# Editing an antibody Fv against Crammer

The target was Crammer, from Brachycera: MSLVSDEEWVEYKSKFDKNYEAEEDLMRRRIYAESKARIEEHNRKFEKGEVTWKMGINHLADLTPEEFAQRCGKKVPPN

The starting Fv, numbered sequentially along each chain: VH: QVQLVQSGPEVKKPGTSMKISCKASGFSDDLYFIQWVRQARGQRLEWIGWIFMENGDTNYAQKFQERVTITRDMSTSTAYMELSSLRSEDTAVYYCAALFYGYLSFQYWGQGTLVTVSS VL: DIQMTQSPSSLSASVGDRVTITCRASQSIGNELNWYQQKPGRAPKLLIYAGGKKASGVPSRFSGSGSGTDFTLTISSLQPEDFATYYCQQFSDSSLTFGQGTKLEIK

Computed backbone of the complex, before any changes:
Amino acid sequence: MSLVSDEEWVEYKSKFDKNYEAEEDLMRRRIYAESKARIEEHNRKFEKGEVTWKMGINHLADLTPEEFAQRCGKKVPPN
Amino acid sequence: QVQLVQSGPEVKKPGTSMKISCKASGFSDDLYFIQWVRQARGQRLEWIGWIFMENGDTNYAQKFQERVTITRDMSTSTAYMELSSLRSEDTAVYYCAALFYGYLSFQYWGQGTLVTVSS
Amino acid sequence: DIQMTQSPSSLSASVGDRVTITCRASQSIGNELNWYQQKPGRAPKLLIYAGGKKASGVPSRFSGSGSGTDFTLTISSLQPEDFATYYCQQFSDSSLTFGQGTKLEIK
Repeated sequence: MSLVSDEEWVEYKSKFDKNYEAEEDLMRRRIYAESKARIEEHNRKFEKGEVTWKMGINHLADLTPEEFAQRCGKKVPPN
Repeated sequence: QVQLVQSGPEVKKPGTSMKISCKASGFSDDLYFIQWVRQARGQRLEWIGWIFMENGDTNYAQKFQERVTITRDMSTSTAYMELSSLRSEDTAVYYCAALFYGYLSFQYWGQGTLVTVSS
Repeated sequence: DIQMTQSPSSLSASVGDRVTITCRASQSIGNELNWYQQKPGRAPKLLIYAGGKKASGVPSRFSGSGSGTDFTLTISSLQPEDFATYYCQQFSDSSLTFGQGTKLEIK
């Protein structure tokens, strides 16, 4: 996993207008670090021609899979 | 290379069910969704639902909620879509497509499976 | 559901022409719109994502623009391989709706 410096995390939050309480900030920073590692691995594959598109860091990079899934067709609750 | 390979074409009678598969290969982890989309002749693409390969969670478009079931087999990295109570309007090409966690675009598509529903 | 309306539904053009295809959303979707190209008998292929970013390997003659409700796909100089059907798709809400498509035919 790539290390995420204080400076990089502050820059990310500023760029995407993120504000978190201390406990949530730690959780979001960890998620961001995990996303960054996946993006870097994917982009190494892009440079080798193994995938056809390049990933970038975006405002969704600190979302959990559950939060991201809510943007992809929300589950209809059972009755 | 990332690849989605679907099962072959099917001809079905009204009132029966069909089940098609989508085998994923070349993915580095299970943090992706397999989405199902269909296209009847002359019609727009229509989203059916998705499955998250990592945990098996599903979501279905309301139109299909009562008739569709999406499952996966992790040992083969294969997703399945079953549609029941078939009618002639279900005749279409059915596609699977991959959506990576964190990115809102369908980057990889299966080749399509023609399902024909006729008496 | 967010409705996506493409214009025109079909279009005849010649090699070398500049072509503009539009997509209108029934409500604001920010820049959360993709464009796909589909040839007969083939799966759709991603061209443009997030309103204007080109997918890998997409020729420079393709461009996307717009935000909010009005989006445009432009092909600056048509090539023979560009005759296809083009779809927009929104991903702002859970419906993930596609436009009805624009069929681009040779004149």

All structures and outcomes here are computed predictions, plausible but never checked by measurement.

## Round 1: VH Tyr103 to Leu, VL Ser94 to Thr

The predicted effect of VH Tyr103 to Leu with VL Ser94 to Thr was strongly unfavorable for binding. The tyrosine had rested against target Ile39, Trp53 and Met55 and hydrogen-bonded to the Gly56 backbone, while the serine shared a backbone hydrogen bond with target Gly73. The variant could not be placed reliably. Leucine lacks both ring and hydroxyl, a plausible cost, but either edit could have been responsible. Neither was kept.

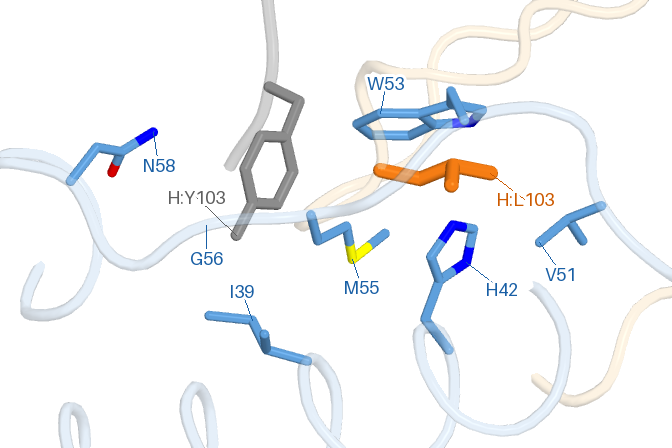
VH Tyr103 to Leu overlaid on the baseline pose, with the old side chain gray, the new one orange, and target residues including Ile39, Trp53 and Met55 blue. The close-ups each come from a single predicted structure, whose polar contacts are dashed; some don't hold up in repeat predictions, and the text doesn't count them.

## Round 2: VH Leu99 to Tyr, VH Leu104 to Ile

Honestly, VH Leu99 to Tyr with VH Leu104 to Ile looked like a step backward in the model, and both were dropped. Each position still touched target Phe68, but 99 lost target Cys72, and 104 traded target Leu60 for Cys72. VH Tyr108 also came off target Trp53. A bulkier ring or a shifted branch may have fitted this hydrophobic patch less well.

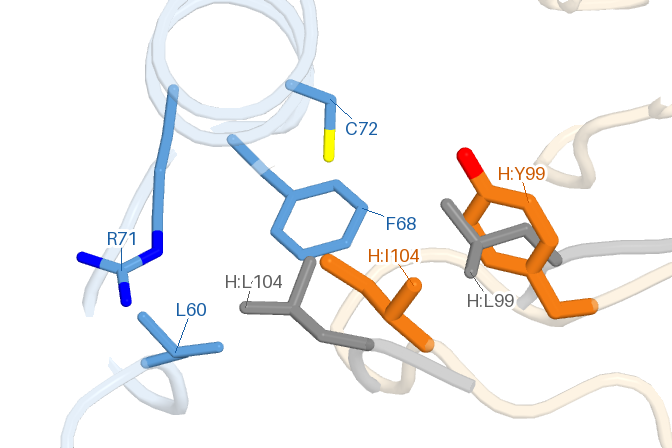
VH Leu99 to Tyr and VH Leu104 to Ile beside target Leu60, Phe68, Arg71 and Cys72.

## Round 3: VH Phe33 to Leu, VL Ser94 to Thr

For VH Phe33 to Leu with VL Ser94 to Thr, the model expected binding to fall sharply. No dependable pose emerged, and the baseline stayed. The phenylalanine had covered Phe68 and Ala69 on a target helix, which leucine might do less fully. However, the threonine was also present in round 1 and could have contributed to both results.

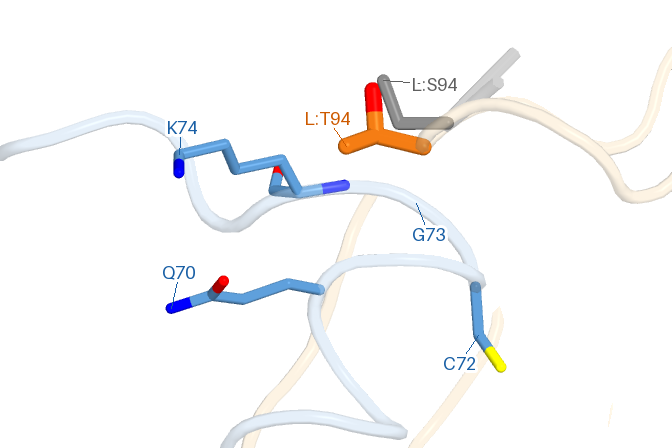
VL Ser94 to Thr overlaid on the baseline pose, near target Gly73 and Lys74.

## Round 4: VH Gln107 to Gly, VH Tyr108 to Phe

VH Gln107 to Gly with VH Tyr108 to Phe was predicted to be strongly affinity-reducing, and was discarded. Both original residues had leaned on target Trp53, and the tyrosine hydrogen-bonded to the target Thr52 backbone. The new pose was uncertain, but removing a side chain and a hydroxyl probably loosened the hold on this target loop.

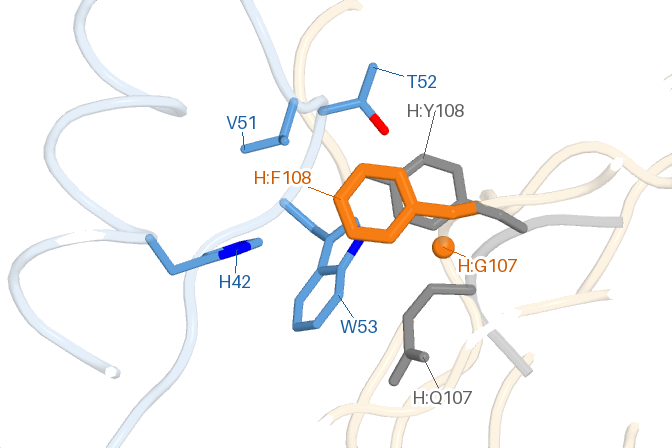
VH Gln107 to Gly and VH Tyr108 to Phe near target Thr52 and Trp53.

## Round 5: VH Phe100 to Pro, VL Phe91 to Met

Computationally, the binder carrying VH Phe100 to Pro and VL Phe91 to Met bound less well than the baseline, which stayed in place. VH Phe100 had lain against target Trp53 and Met55, whereas VL Phe91 only grazed target Arg71. With no trustworthy pose, one can only infer that proline removed useful aromatic packing or distorted CDR-H3.

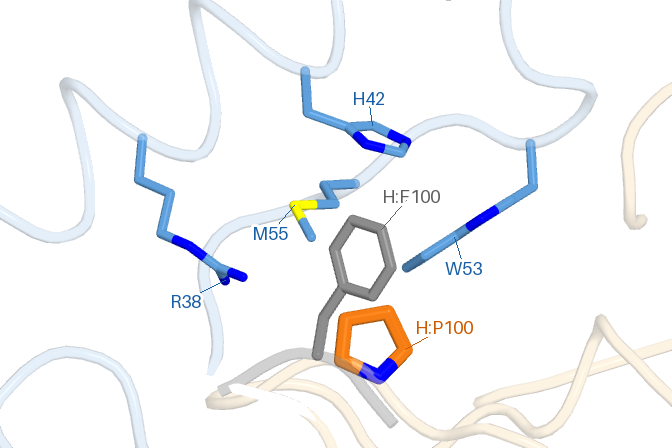
VH Phe100 to Pro with target Arg38, His42, Trp53 and Met55.

## Round 6: VH Tyr101 to Ser, VH Tyr103 to Ser

VH Tyr101 to Ser with VH Tyr103 to Ser had a very unfavorable computed effect on binding. VH Tyr101 had spanned target Arg38, Thr64, Pro65 and Phe68 and hydrogen-bonded to the Leu63 backbone, and VH Tyr103 did similar work around target Met55. Serine keeps a hydroxyl but is probably too short for either job. The model found no convincing placement, and both tyrosines stayed.

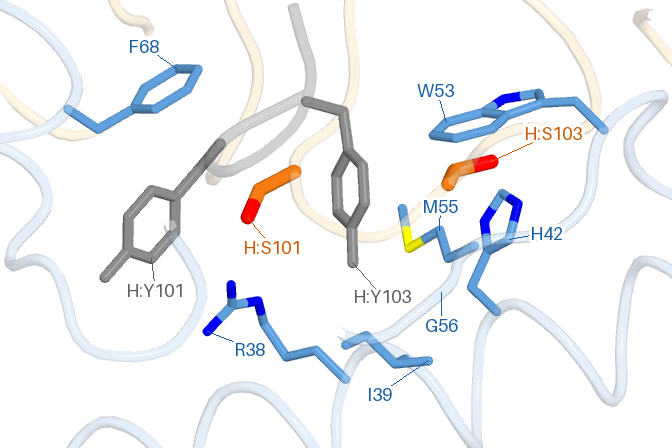
VH Tyr101 to Ser and VH Tyr103 to Ser overlaid on the baseline pose, near target Arg38, Trp53, Met55 and Phe68.

## Round 7: VH Asn59 to Asp, VH Tyr103 to Lys

The mutant with VH Asn59 to Asp and VH Tyr103 to Lys looked like a big step backward in the prediction, and was set aside. The asparagine had touched target Lys74, so an acid there was chemically reasonable. Lysine at VH 103, though, would bring a charge to a largely hydrophobic surface. The pose was too uncertain to check either idea.

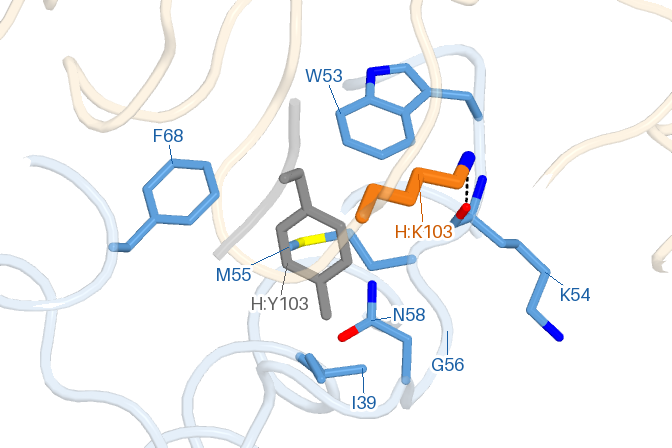
VH Tyr103 to Lys with target Ile39, Trp53, Met55 and Gly56.

## Round 8: VH Met53 to Ala, VL Phe91 to Gly

For VH Met53 to Ala with VL Phe91 to Gly, the model expected binding to rise greatly, and this became the baseline. Direct contacts did not explain it: VH 53 had no stable contact before or after, and VL 91 merely stopped brushing target Arg71.

Elsewhere, VL Asp1 gained a salt bridge to target Lys74 and VL Tyr49 a hydrogen bond to the target Lys54 backbone, while VH Gln1 left target Glu50 and VL Ser94 left target Lys74. Removing bulk at one or both sites may have let the Fv settle differently.

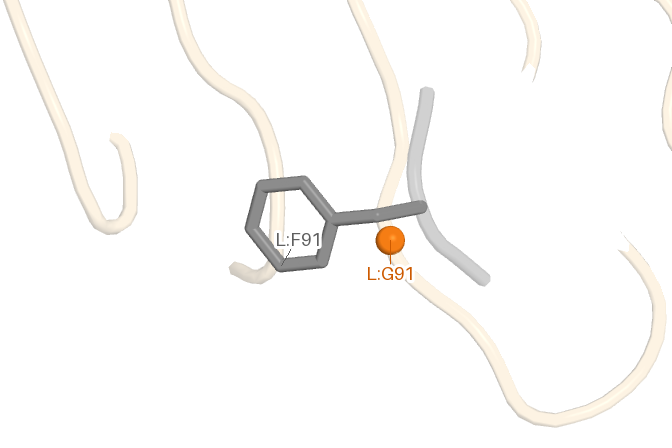
VL Phe91 to Gly, with no target residue near enough to draw.

## Round 9: VH Ser28 to Gln, VH Gln107 to His

VH Ser28 to Gln with VH Gln107 to His was modelled as affinity-enhancing, and both were carried forward. By then the serine only skimmed target Lys45. The longer glutamine lay against Glu41 and His42 on the target helix and hydrogen-bonded to the Arg38 and His42 backbones. Histidine maintained the contact with target Trp53. Either the added reach or the new ring could have helped.

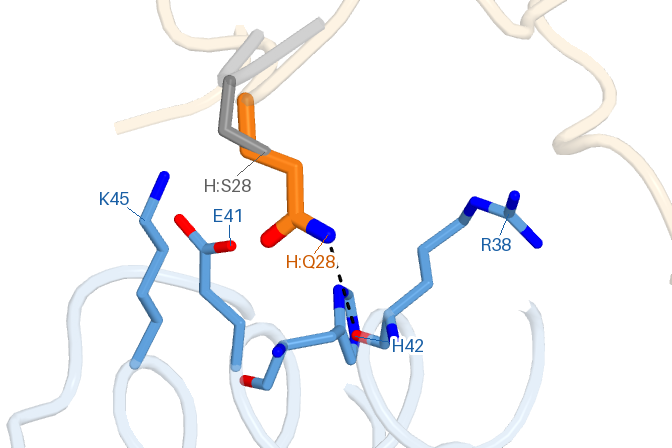
VH Ser28 to Gln beside target Arg38, Glu41, His42 and Lys45.

## Round 10: VH Gln28 to Thr, VH Phe100 to Tyr

Computationally, the binder carrying VH Gln28 to Thr and VH Phe100 to Tyr bound comparably to the baseline, and was not adopted. Threonine exchanged the glutamine's contacts for packing and a hydrogen bond with target Lys45. Tyrosine held on to target Trp53 and Met55 and added His42. The edits may each have been neutral, or may have cancelled.

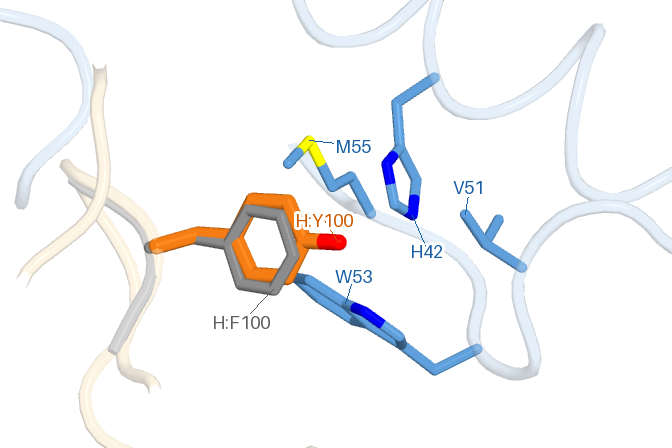
VH Phe100 to Tyr with target His42, Val51, Trp53 and Met55.

## Round 11: VH Phe52 to Glu, VH Tyr108 to Gln

The predicted effect of VH Phe52 to Glu with VH Tyr108 to Gln was unfavorable for binding, so neither was kept. Glutamate gave up the ring's contact with target Pro65 and only grazed Ala69 and Lys74. Glutamine still hydrogen-bonded to target Thr52, but lost the bond to its backbone and the packing against Trp53. VH Gln28 also lost its hydrogen bonds to the helix. New contacts with target Cys72 and Lys74 apparently did not compensate.

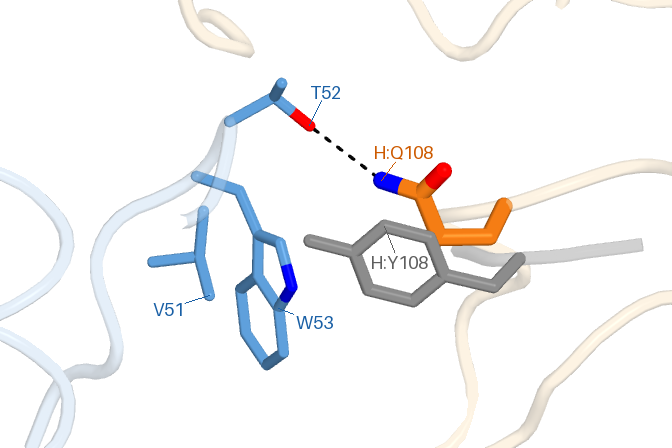
VH Tyr108 to Gln near target Val51, Thr52 and Trp53.

## Round 12: VH Gln28 to Thr, VL Lys53 to Ile

Honestly, VH Gln28 to Thr with VL Lys53 to Ile looked like a wash in the model, leaving the baseline unchanged. Threonine again engaged target Lys45, and VL 53 made no lasting contact in either form. Together with round 10, this suggested that VH 28 could accept different polar contacts along the helix.

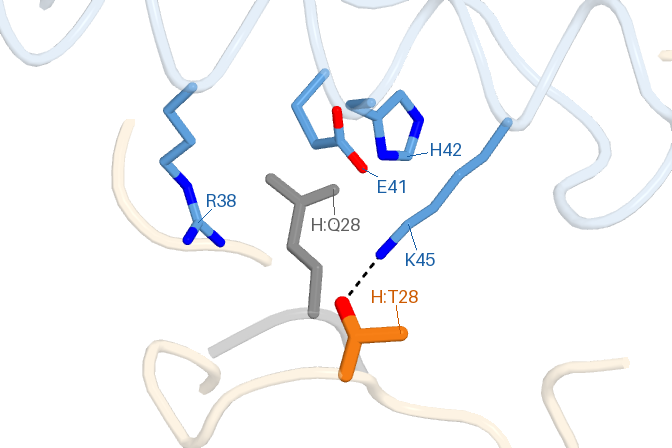
VH Gln28 to Thr beside target Arg38, Glu41, His42 and Lys45.

## Round 13: VH Phe100 to Tyr, VL Ala55 to Gln

For VH Phe100 to Tyr with VL Ala55 to Gln, the model expected binding to rise, and both joined the baseline. Tyrosine again added target His42. Alanine had scarcely reached target Thr52, whereas glutamine packed against it and formed a hydrogen bond. The VL Ser92 backbone gained a bond to target His59, while VH Gln28 traded its bonds to the helix backbone for contact with target Lys45. Given round 10, VL Gln55 seemed the likelier contributor, but it was never tried alone.

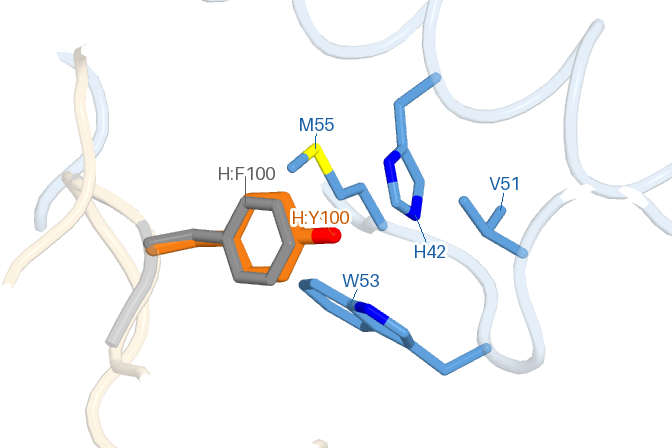
VH Phe100 to Tyr beside target His42, Trp53 and Met55.

## Round 14: VH Leu99 to Phe, VL Ser56 to Ala

VH Leu99 to Phe with VL Ser56 to Ala was computed to be affinity-reducing, and was dropped. Phenylalanine touched target Cys72 just as leucine had. Alanine preserved the backbone-to-backbone bond with target Thr52 but lost the one from serine's hydroxyl. VH Tyr100 also slipped off target His42 and Trp53, perhaps displaced by its larger neighbor.

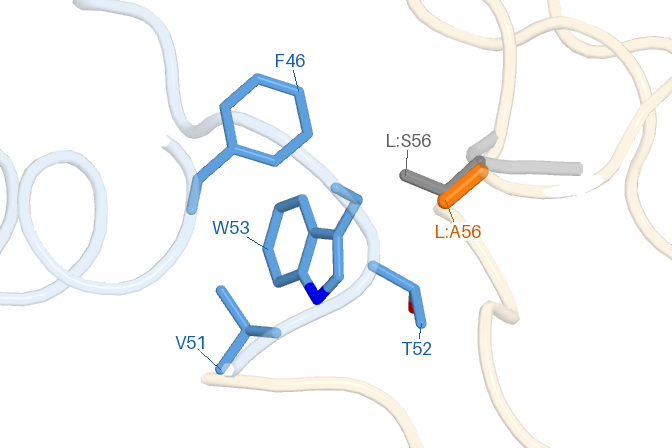
VL Ser56 to Ala with target Phe46, Val51, Thr52 and Trp53.

## Round 15: VH His107 to Arg, VL Ser94 to Gly

Computationally, the binder carrying VH His107 to Arg and VL Ser94 to Gly bound far less well than the baseline, and was rejected. Arginine still met target Trp53. Glycine formed a backbone bond with target Gly73, where serine had by then only brushed Arg71.

Despite polar gains elsewhere, VH Tyr100 lost target His42, VH Tyr108 lost its bond to the target Thr52 backbone, and VL Tyr49 came off target Trp53. Those losses may have mattered more, though the contacts did not clearly explain so large a fall.

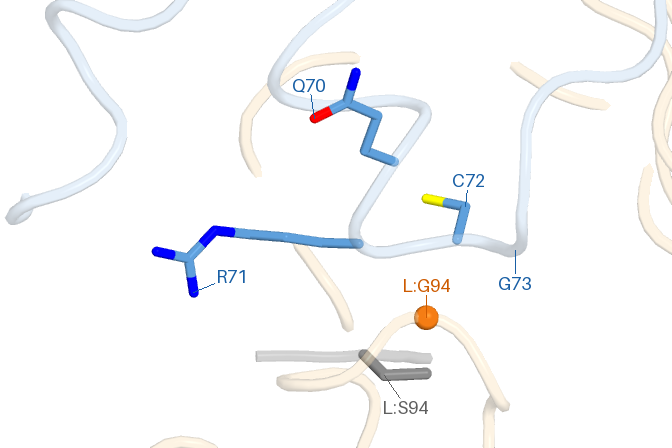
VL Ser94 to Gly, with the baseline binder overlaid on the new pose, near target Arg71, Cys72 and Gly73.

## The resulting design and what the predictions favor

The best design came from round 13 and was predicted to bind far better than the start. In VH it carried Ser28 to Gln, Met53 to Ala, Phe100 to Tyr and Gln107 to His; in VL, Ala55 to Gln and Phe91 to Gly.

Its sequence: VH: QVQLVQSGPEVKKPGTSMKISCKASGFQDDLYFIQWVRQARGQRLEWIGWIFAENGDTNYAQKFQERVTITRDMSTSTAYMELSSLRSEDTAVYYCAALYYGYLSFHYWGQGTLVTVSS VL: DIQMTQSPSSLSASVGDRVTITCRASQSIGNELNWYQQKPGRAPKLLIYAGGKKQSGVPSRFSGSGSGTDFTLTISSLQPEDFATYYCQQGSDSSLTFGQGTKLEIK

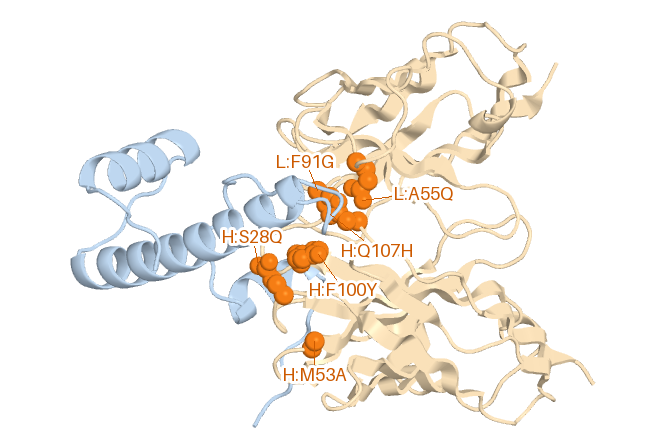
The whole final complex, with the target pale blue, the binder pale orange and side chains that differ from the start as orange spheres.

The predictions favored an aromatic CDR-H3. Rings at VH 100, 103, 107 and 108 gathered around target Trp53, while VH Tyr101 bridged target Arg38 and Phe68. The hydrophobic surface from target Leu60 to Cys72 suited leucines at VH 99 and 104 and phenylalanines at VH 33 and 52.

At the edges, the model preferred neutral hydrogen-bonding side chains: VL Gln55 and Ser56 for target Thr52, and glutamine or threonine at VH 28. It also favored small residues at VH 53 and VL 91, taken together.

The predictions argued against replacing the contacting rings with small, aliphatic or charged residues, adding bulk at VH 99, removing the hydroxyls facing target Thr52, or changing VL Ser94 to threonine or glycine. Every edit came in a pair, so each single-position preference remains an inference.